The target, a DUF4926 domain-containing protein: MEFNQYDVVKVLEIHNPEKLKGCGSGIGYSSPKIGDIGTIVEIYTDPFLGYDIECSDEQGITKWLTTFQPSEIKMELV

The starting design, a minibinder of 72 residues: QKIKKIIKLIKIFKNVLISIINQFNKVMESAEDPEELLDPDSPSGKRIRRLRRLFKLKIRKFLKALRKVLNQ

Here is the predicted structure of the unmutated complex.
């Protein structure tokens, strides 16, 4: 159940309603959605475990870049 | 045929870079104090470092796509 930097993941569930509002980071133009394919850009460990995930469109432009704690997201390796 | 694919990848990557550069400019323009940009614990400093990591990811993806075309 361990994820690593640059893993490609599919978003299965999002358990934080605030992360469904807008782009969150000021980077990108949409909110995270179930079914999105993302890439783990960074794994934060201090103070809390967090996955910084980027989802891009077909042109490679960032749709969203959002940090999730493990409790906030269910995802699977692609 | 290979050359056309490479040109298309470069064009896509150029647009990606422009998007990221615009985000860097936005963060730098929104900083209340320029020294805030240097502080890794400040909001602006965190956004700059996050954008740097995103930039690295985009380079990584571009190089992977380019290698795939060159190996065809």
């Amino acid at each position: 159940m361990e994820f690593n930097q640059y893993d490609v993941v599919k978003v299965l569930e999002i358990h934080n309603p605030e992360k469904l509002k807008g782009c969150g980071s000021g980077i990108g133009y949409s909110s995270p959605k179930i079914g999105d394919i993302g890439t783990i850009v960074e794994i934060y460990t201090d103070p809390f475990l967090g996955y910084d995930i980027e989802c891009s469109d077909e042109q490679g432009i960032t749709k969203w870049l959002t940090t999730f704690q493990p409790s906030e997201i269910k995802m699977e390796l692609v | 045929q290979k050359i056309k694919k490479i040109i298309k990848l470069i064009k896509i990557f150029k647009n990606v870079l422009i998007s990221i550069i615009n985000q860097f400019n936005k963060v730098m323009e929104s900083a209340e104090d320029p020294e805030e940009l240097l502080d890794p614990d400040s909001p602006s400093g965190k956004r700059i470092r996050r954008l740097r990591r995103l930039f690295k990811l985009k380079i990584r993806k571009f190089l992977k796509a380019l290698r795939k075309v060159l190996n065809q």

The site on the target combined strands and loops. The strands carried acidic residues (E42, D52, E54) among Y6, T39, Y44, L65 and T67, while the loops supplied S25, I27 and the stretch from E58 to T62. The binder laid helix 3 across the strands and met the loops with both helix 1 and helix 3. Every structure here was modeled, and every outcome was a prediction rather than a measurement.

## Variant 1: L54N+L57R

The predicted effect of L54N+L57R was strongly negative. In the starting design, both of these helix 3 leucines rested against target E54, and L57 also lay against target Y6 and T39. The variant could not be placed reliably on the target, so its contacts were unknown. Losing nonpolar packing was a plausible cause, although the two mutations could not be judged separately.

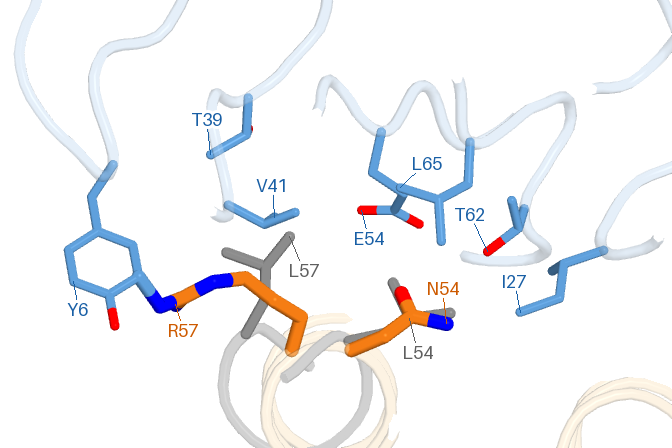
L54N+L57R near target Y6, T39 and E54, with old side chains in gray, new ones in orange and target residues in blue. The close-ups each come from a single predicted structure, whose polar contacts are dashed; only those that persist from model to model count as bonds in the text.

## Variant 2: K58S

K58S, also in helix 3, was far inferior to the starting design by the score. The lysine had formed a salt bridge with target E54 and a hydrogen bond to the backbone of target G60. Serine is short and uncharged, so it probably could replace neither, but the model settled on no dependable arrangement in which to check.

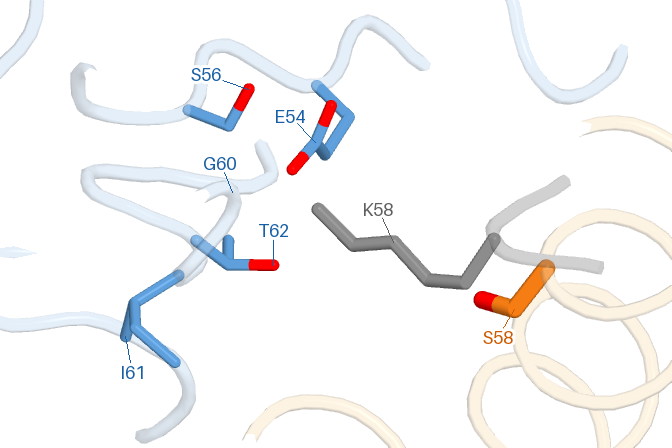
K58S, laid onto the earlier design's pose, near target E54 and G60.

## Variant 3: R50A

R50A was expected to reduce affinity. From helix 3, the arginine had paired with target D52, leaned on L65, and hydrogen bonded to both the L65 backbone and T67. Alanine only grazed target I27 and L65. Binder R53 picked up a salt bridge with target D52, apparently too little to cover the loss.

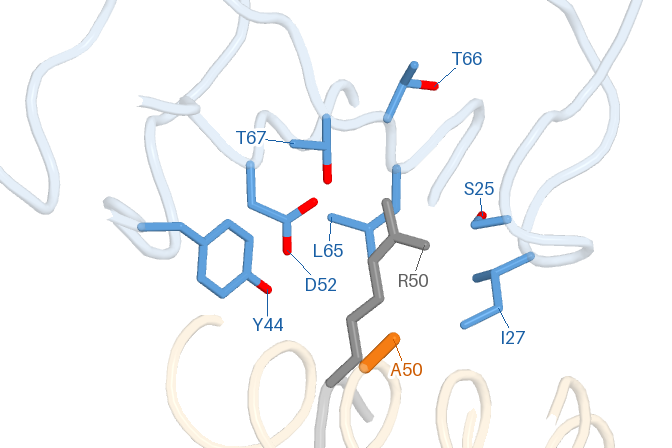
R50A beside target D52, L65 and T67.

## Variant 4: S19D+Q23N

The helix 1 pair S19D+Q23N was superior by the score and became the running best. Aspartate sat against target I61 as serine had. At position 23, glutamine had rested on target I27, whereas the shorter asparagine only brushed G26 and I27. Elsewhere, binder K61 gained packing against target T39, and binder L57 lost its contact with target E54. These shifts did not clearly explain the gain, and neither mutation could be credited alone.

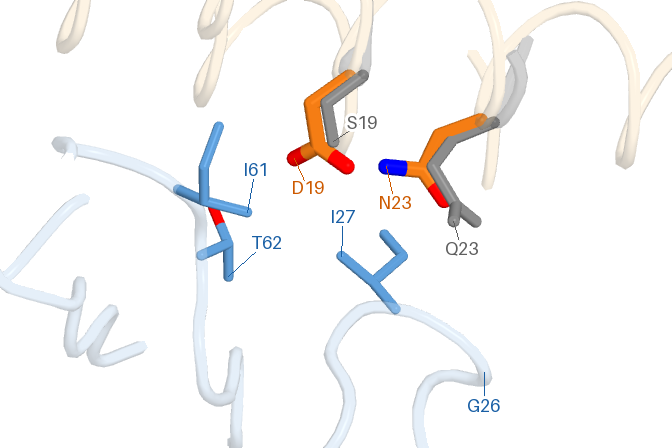
S19D+Q23N with target G26, I27, I61 and T62.

## Variant 5: R60Y

Adding R60Y in helix 3 had an essentially neutral predicted effect, and it was not kept. Tyrosine lay against target Y6, as arginine had. Binder D19 gained a hydrogen bond to the backbone of target T62, while binder K58 lost one to that residue and binder K61 lost its salt bridge with target E54.

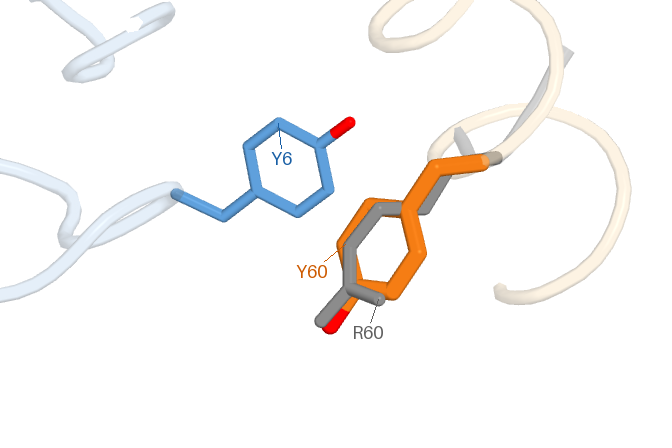
R60Y next to target Y6.

## Variant 6: R47L

R47L was expected to enhance affinity, and it joined S19D+Q23N in the running best. The arginine, in helix 3, had only skimmed target S25; leucine lightly touched both S25 and I27. Binder D19 gained the hydrogen bond to the target T62 backbone, and binder K61 lost its salt bridge with target E54. A nonpolar side chain may suit the neighborhood of I27, though such faint contacts left the reason uncertain.

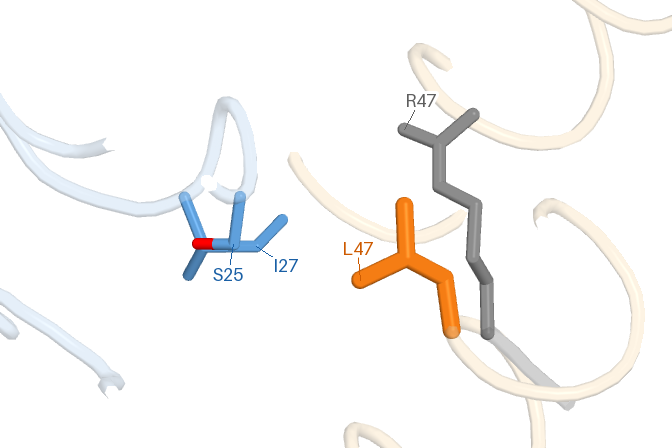
R47L near target S25 and I27.

## Variant 7: K58E

With K58E, the predicted effect was sharply negative. Where lysine had bridged to target E54 and bonded to the G60 backbone, glutamate put one negative charge close to another. Binder K61 regained its salt bridge with E54 but lost its hold on target T39, among other shifts. Together with K58S, this suggested that position 58 needed a positive charge within reach of the target's acid.

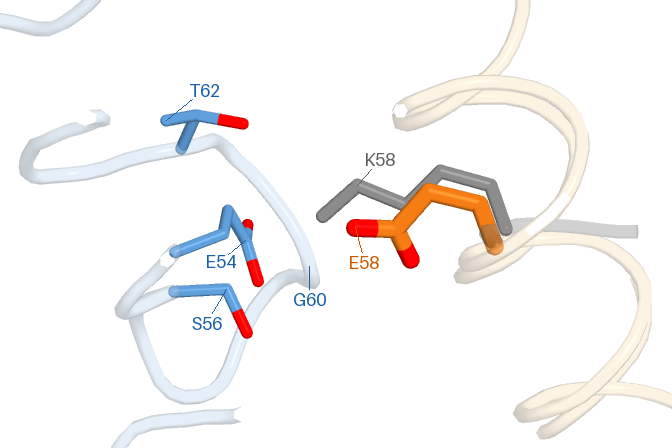
K58E facing target E54, S56, G60 and T62.

## Variant 8: R50K+R52K

By the score, R50K+R52K was inferior to the running best. Lysine at position 50 touched target D52 and hydrogen bonded to T67, but lacked arginine's salt bridge and its contacts with target L65. Binder position 52, also in helix 3, had no lasting contact with the target before or after. The missing salt bridge was a likely cause, though R52K could not be excluded, and extra packing by binder L47 and L54 did not compensate.

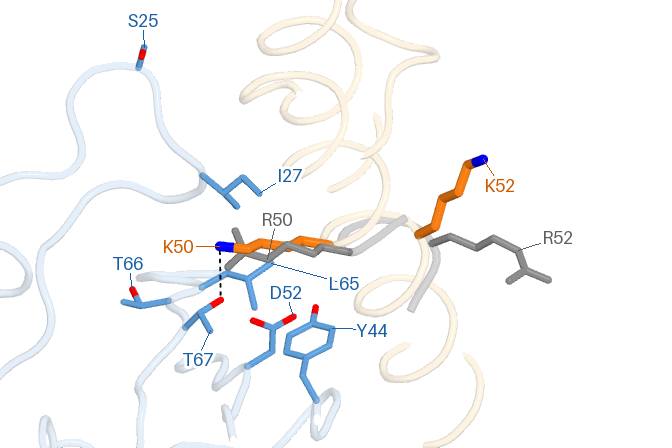
R50K+R52K, with target D52, L65 and T67.

## Variant 9: N15K+L54A

N15K+L54A was expected to reduce affinity greatly. Position 15 in helix 1 stayed peripheral, grazing target I61 before and both Q59 and I61 afterward. Alanine at binder position 54 gave up leucine's packing against target E54 and scarcely reached L65. Hydrogen bonds from binder R50 to the target L65 backbone and from binder K61 to target T39 also disappeared. Both variants that replaced L54 had fared much worse, hinting that its bulk helped seat the helix, but each carried a second mutation.

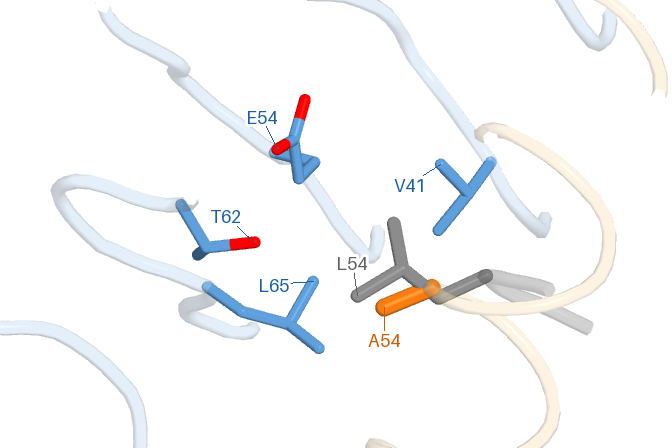
L54A among target V41, E54, T62 and L65.

## Variant 10: R60Y

Tried on the running best that now included R47L, R60Y was about level by the score and was left out. Either side chain rested on target Y6, and no other contacts changed.

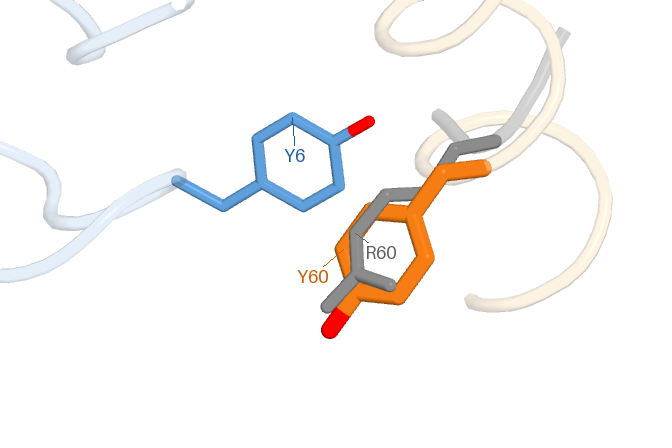
R60Y alongside target Y6.

## Variant 11: V16A

The predicted effect of V16A in helix 1 was positive, and it was carried into the running best. Valine had pressed against target G60, which alanine hardly touched. Binder N15 gained a hydrogen bond to the backbone of target Q59, while binder K58 lost its bond to the G60 backbone. The smaller side chain may have let helix 1 settle more comfortably against this loop.

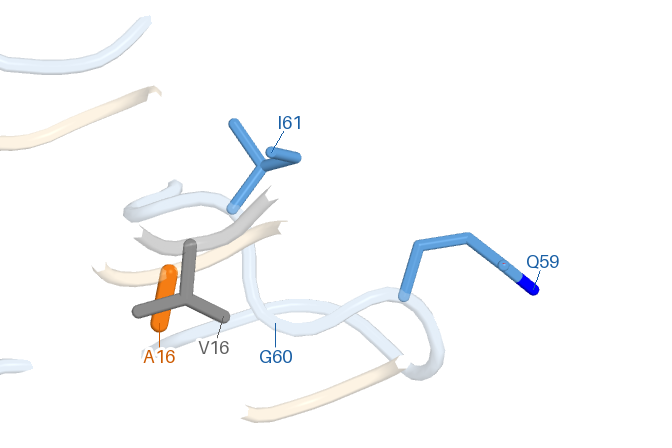
V16A beside target Q59, G60 and I61.

## Variant 12: R50K+R60Y

R50K+R60Y was expected to leave affinity about unchanged, so the running best stood. This time lysine kept the salt bridge with target D52 as well as the hydrogen bond to T67, losing only the L65 contacts. Tyrosine again took arginine's place on target Y6. The contrast with variant 8 suggested that the salt bridge mattered more than which residue supplied it, although the background and partner mutation also differed.

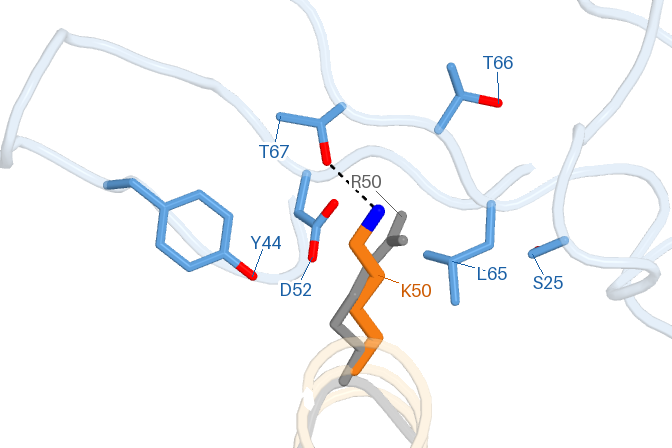
R50K near target D52, L65 and T67.

## Variant 13: L37F+R60Y

L37F+R60Y roughly tied the running best by the score and was not adopted. Neither leucine nor phenylalanine at position 37, in helix 2, made steady contact with the target, and position 60 kept its packing against target Y6.

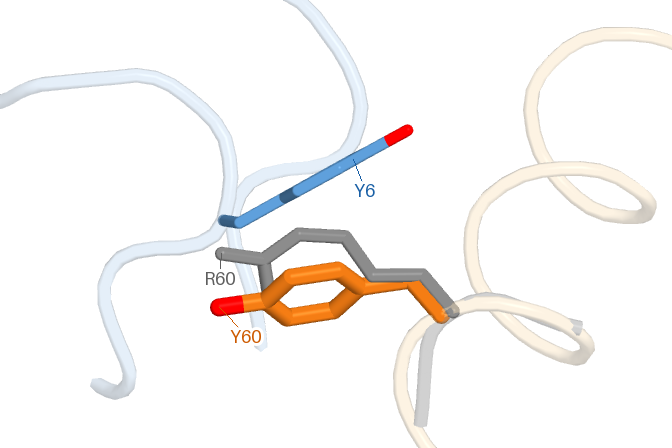
R60Y with target Y6.

## Variant 14: D41T+L47K

For D41T+L47K, the predicted effect was neutral, and neither mutation was kept. Binder position 41, in a loop, had no persistent target contact in either form. Lysine at 47 lay against target I27, as leucine by now did, and added a hydrogen bond to the S25 backbone. Its long carbon chain may have stood in for leucine, so this position did not seem to demand a strictly nonpolar residue.

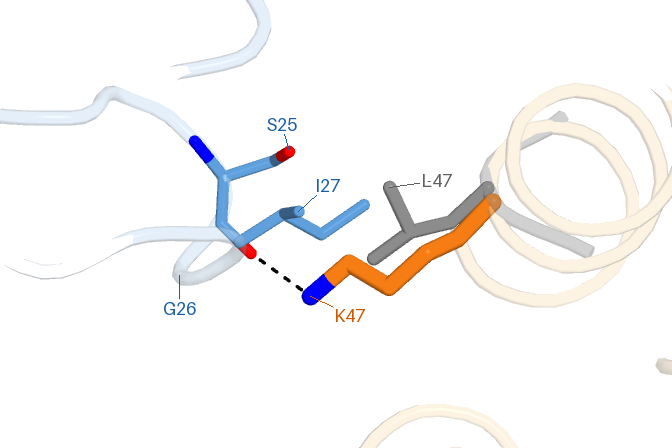
L47K by target S25, G26 and I27.

## Variant 15: R50G

R50G proved inferior to the running best by the score. Glycine kept only a glancing contact with target L65, losing the salt bridge to D52 and the hydrogen bonds to the L65 backbone and T67. Glycine also tends to destabilize helices, but the similar result with alanine pointed to the lost interactions.

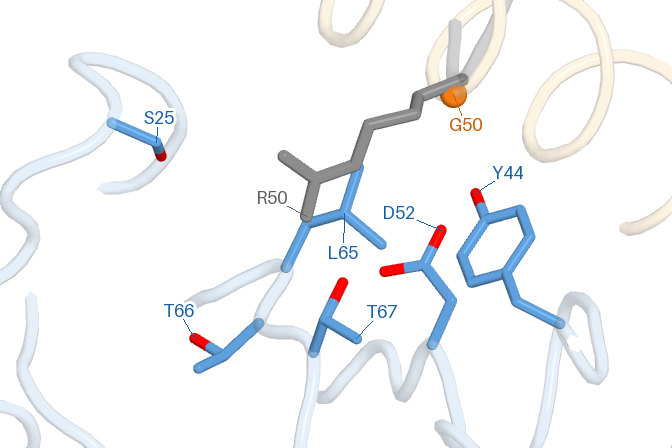
R50G opposite target D52, L65 and T67.

## Variant 16: R60Y

R60Y alone, on the running best containing V16A, was expected to make no appreciable difference to affinity and was not retained. Once more, tyrosine and arginine each lay against target Y6, perhaps because both offer a broad, flat group to its ring.

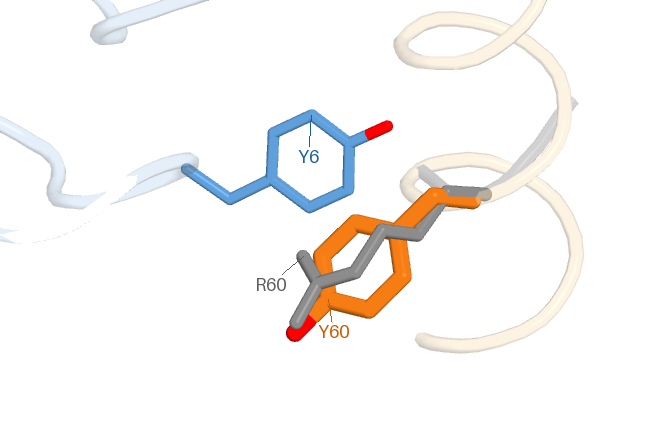
R60Y and target Y6.

## The final design

The overall best was variant 11, carrying V16A+S19D+Q23N+R47L. It was far superior to the start by the score, and its interface was modeled with confidence.

Its sequence: QKIKKIIKLIKIFKNALIDIINNFNKVMESAEDPEELLDPDSPSGKLIRRLRRLFKLKIRKFLKALRKVLNQ

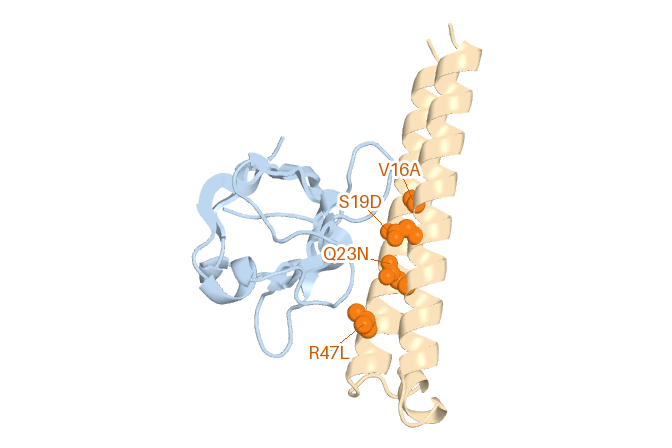
The final complex, with the target in pale blue, the binder in pale orange and the side chains that differ from the start as orange spheres.

## What this target wants

The predictions favored a helix that answered the target's acidic strands with positive charges. The clearest case was binder K58 against target E54, where serine and glutamate were both very costly. Binder position 50 did best with a long basic side chain bridging to target D52: arginine did so consistently, lysine in only one of two variants. Between and beside these charges, the predictions favored keeping binder L54 and L57, although that evidence came only from paired mutations.

Against the target's loops, the favored binder residues were a small alanine at 16 near target G60, aspartate at 19 together with asparagine at 23, and leucine at 47 on target I27, where lysine also appeared acceptable. Binder position 60 took arginine or tyrosine equally well against target Y6. The changes to avoid were removing or reversing the charge at binder position 58, cutting back the side chain at 50 and, probably, putting small or polar residues in place of the central leucines.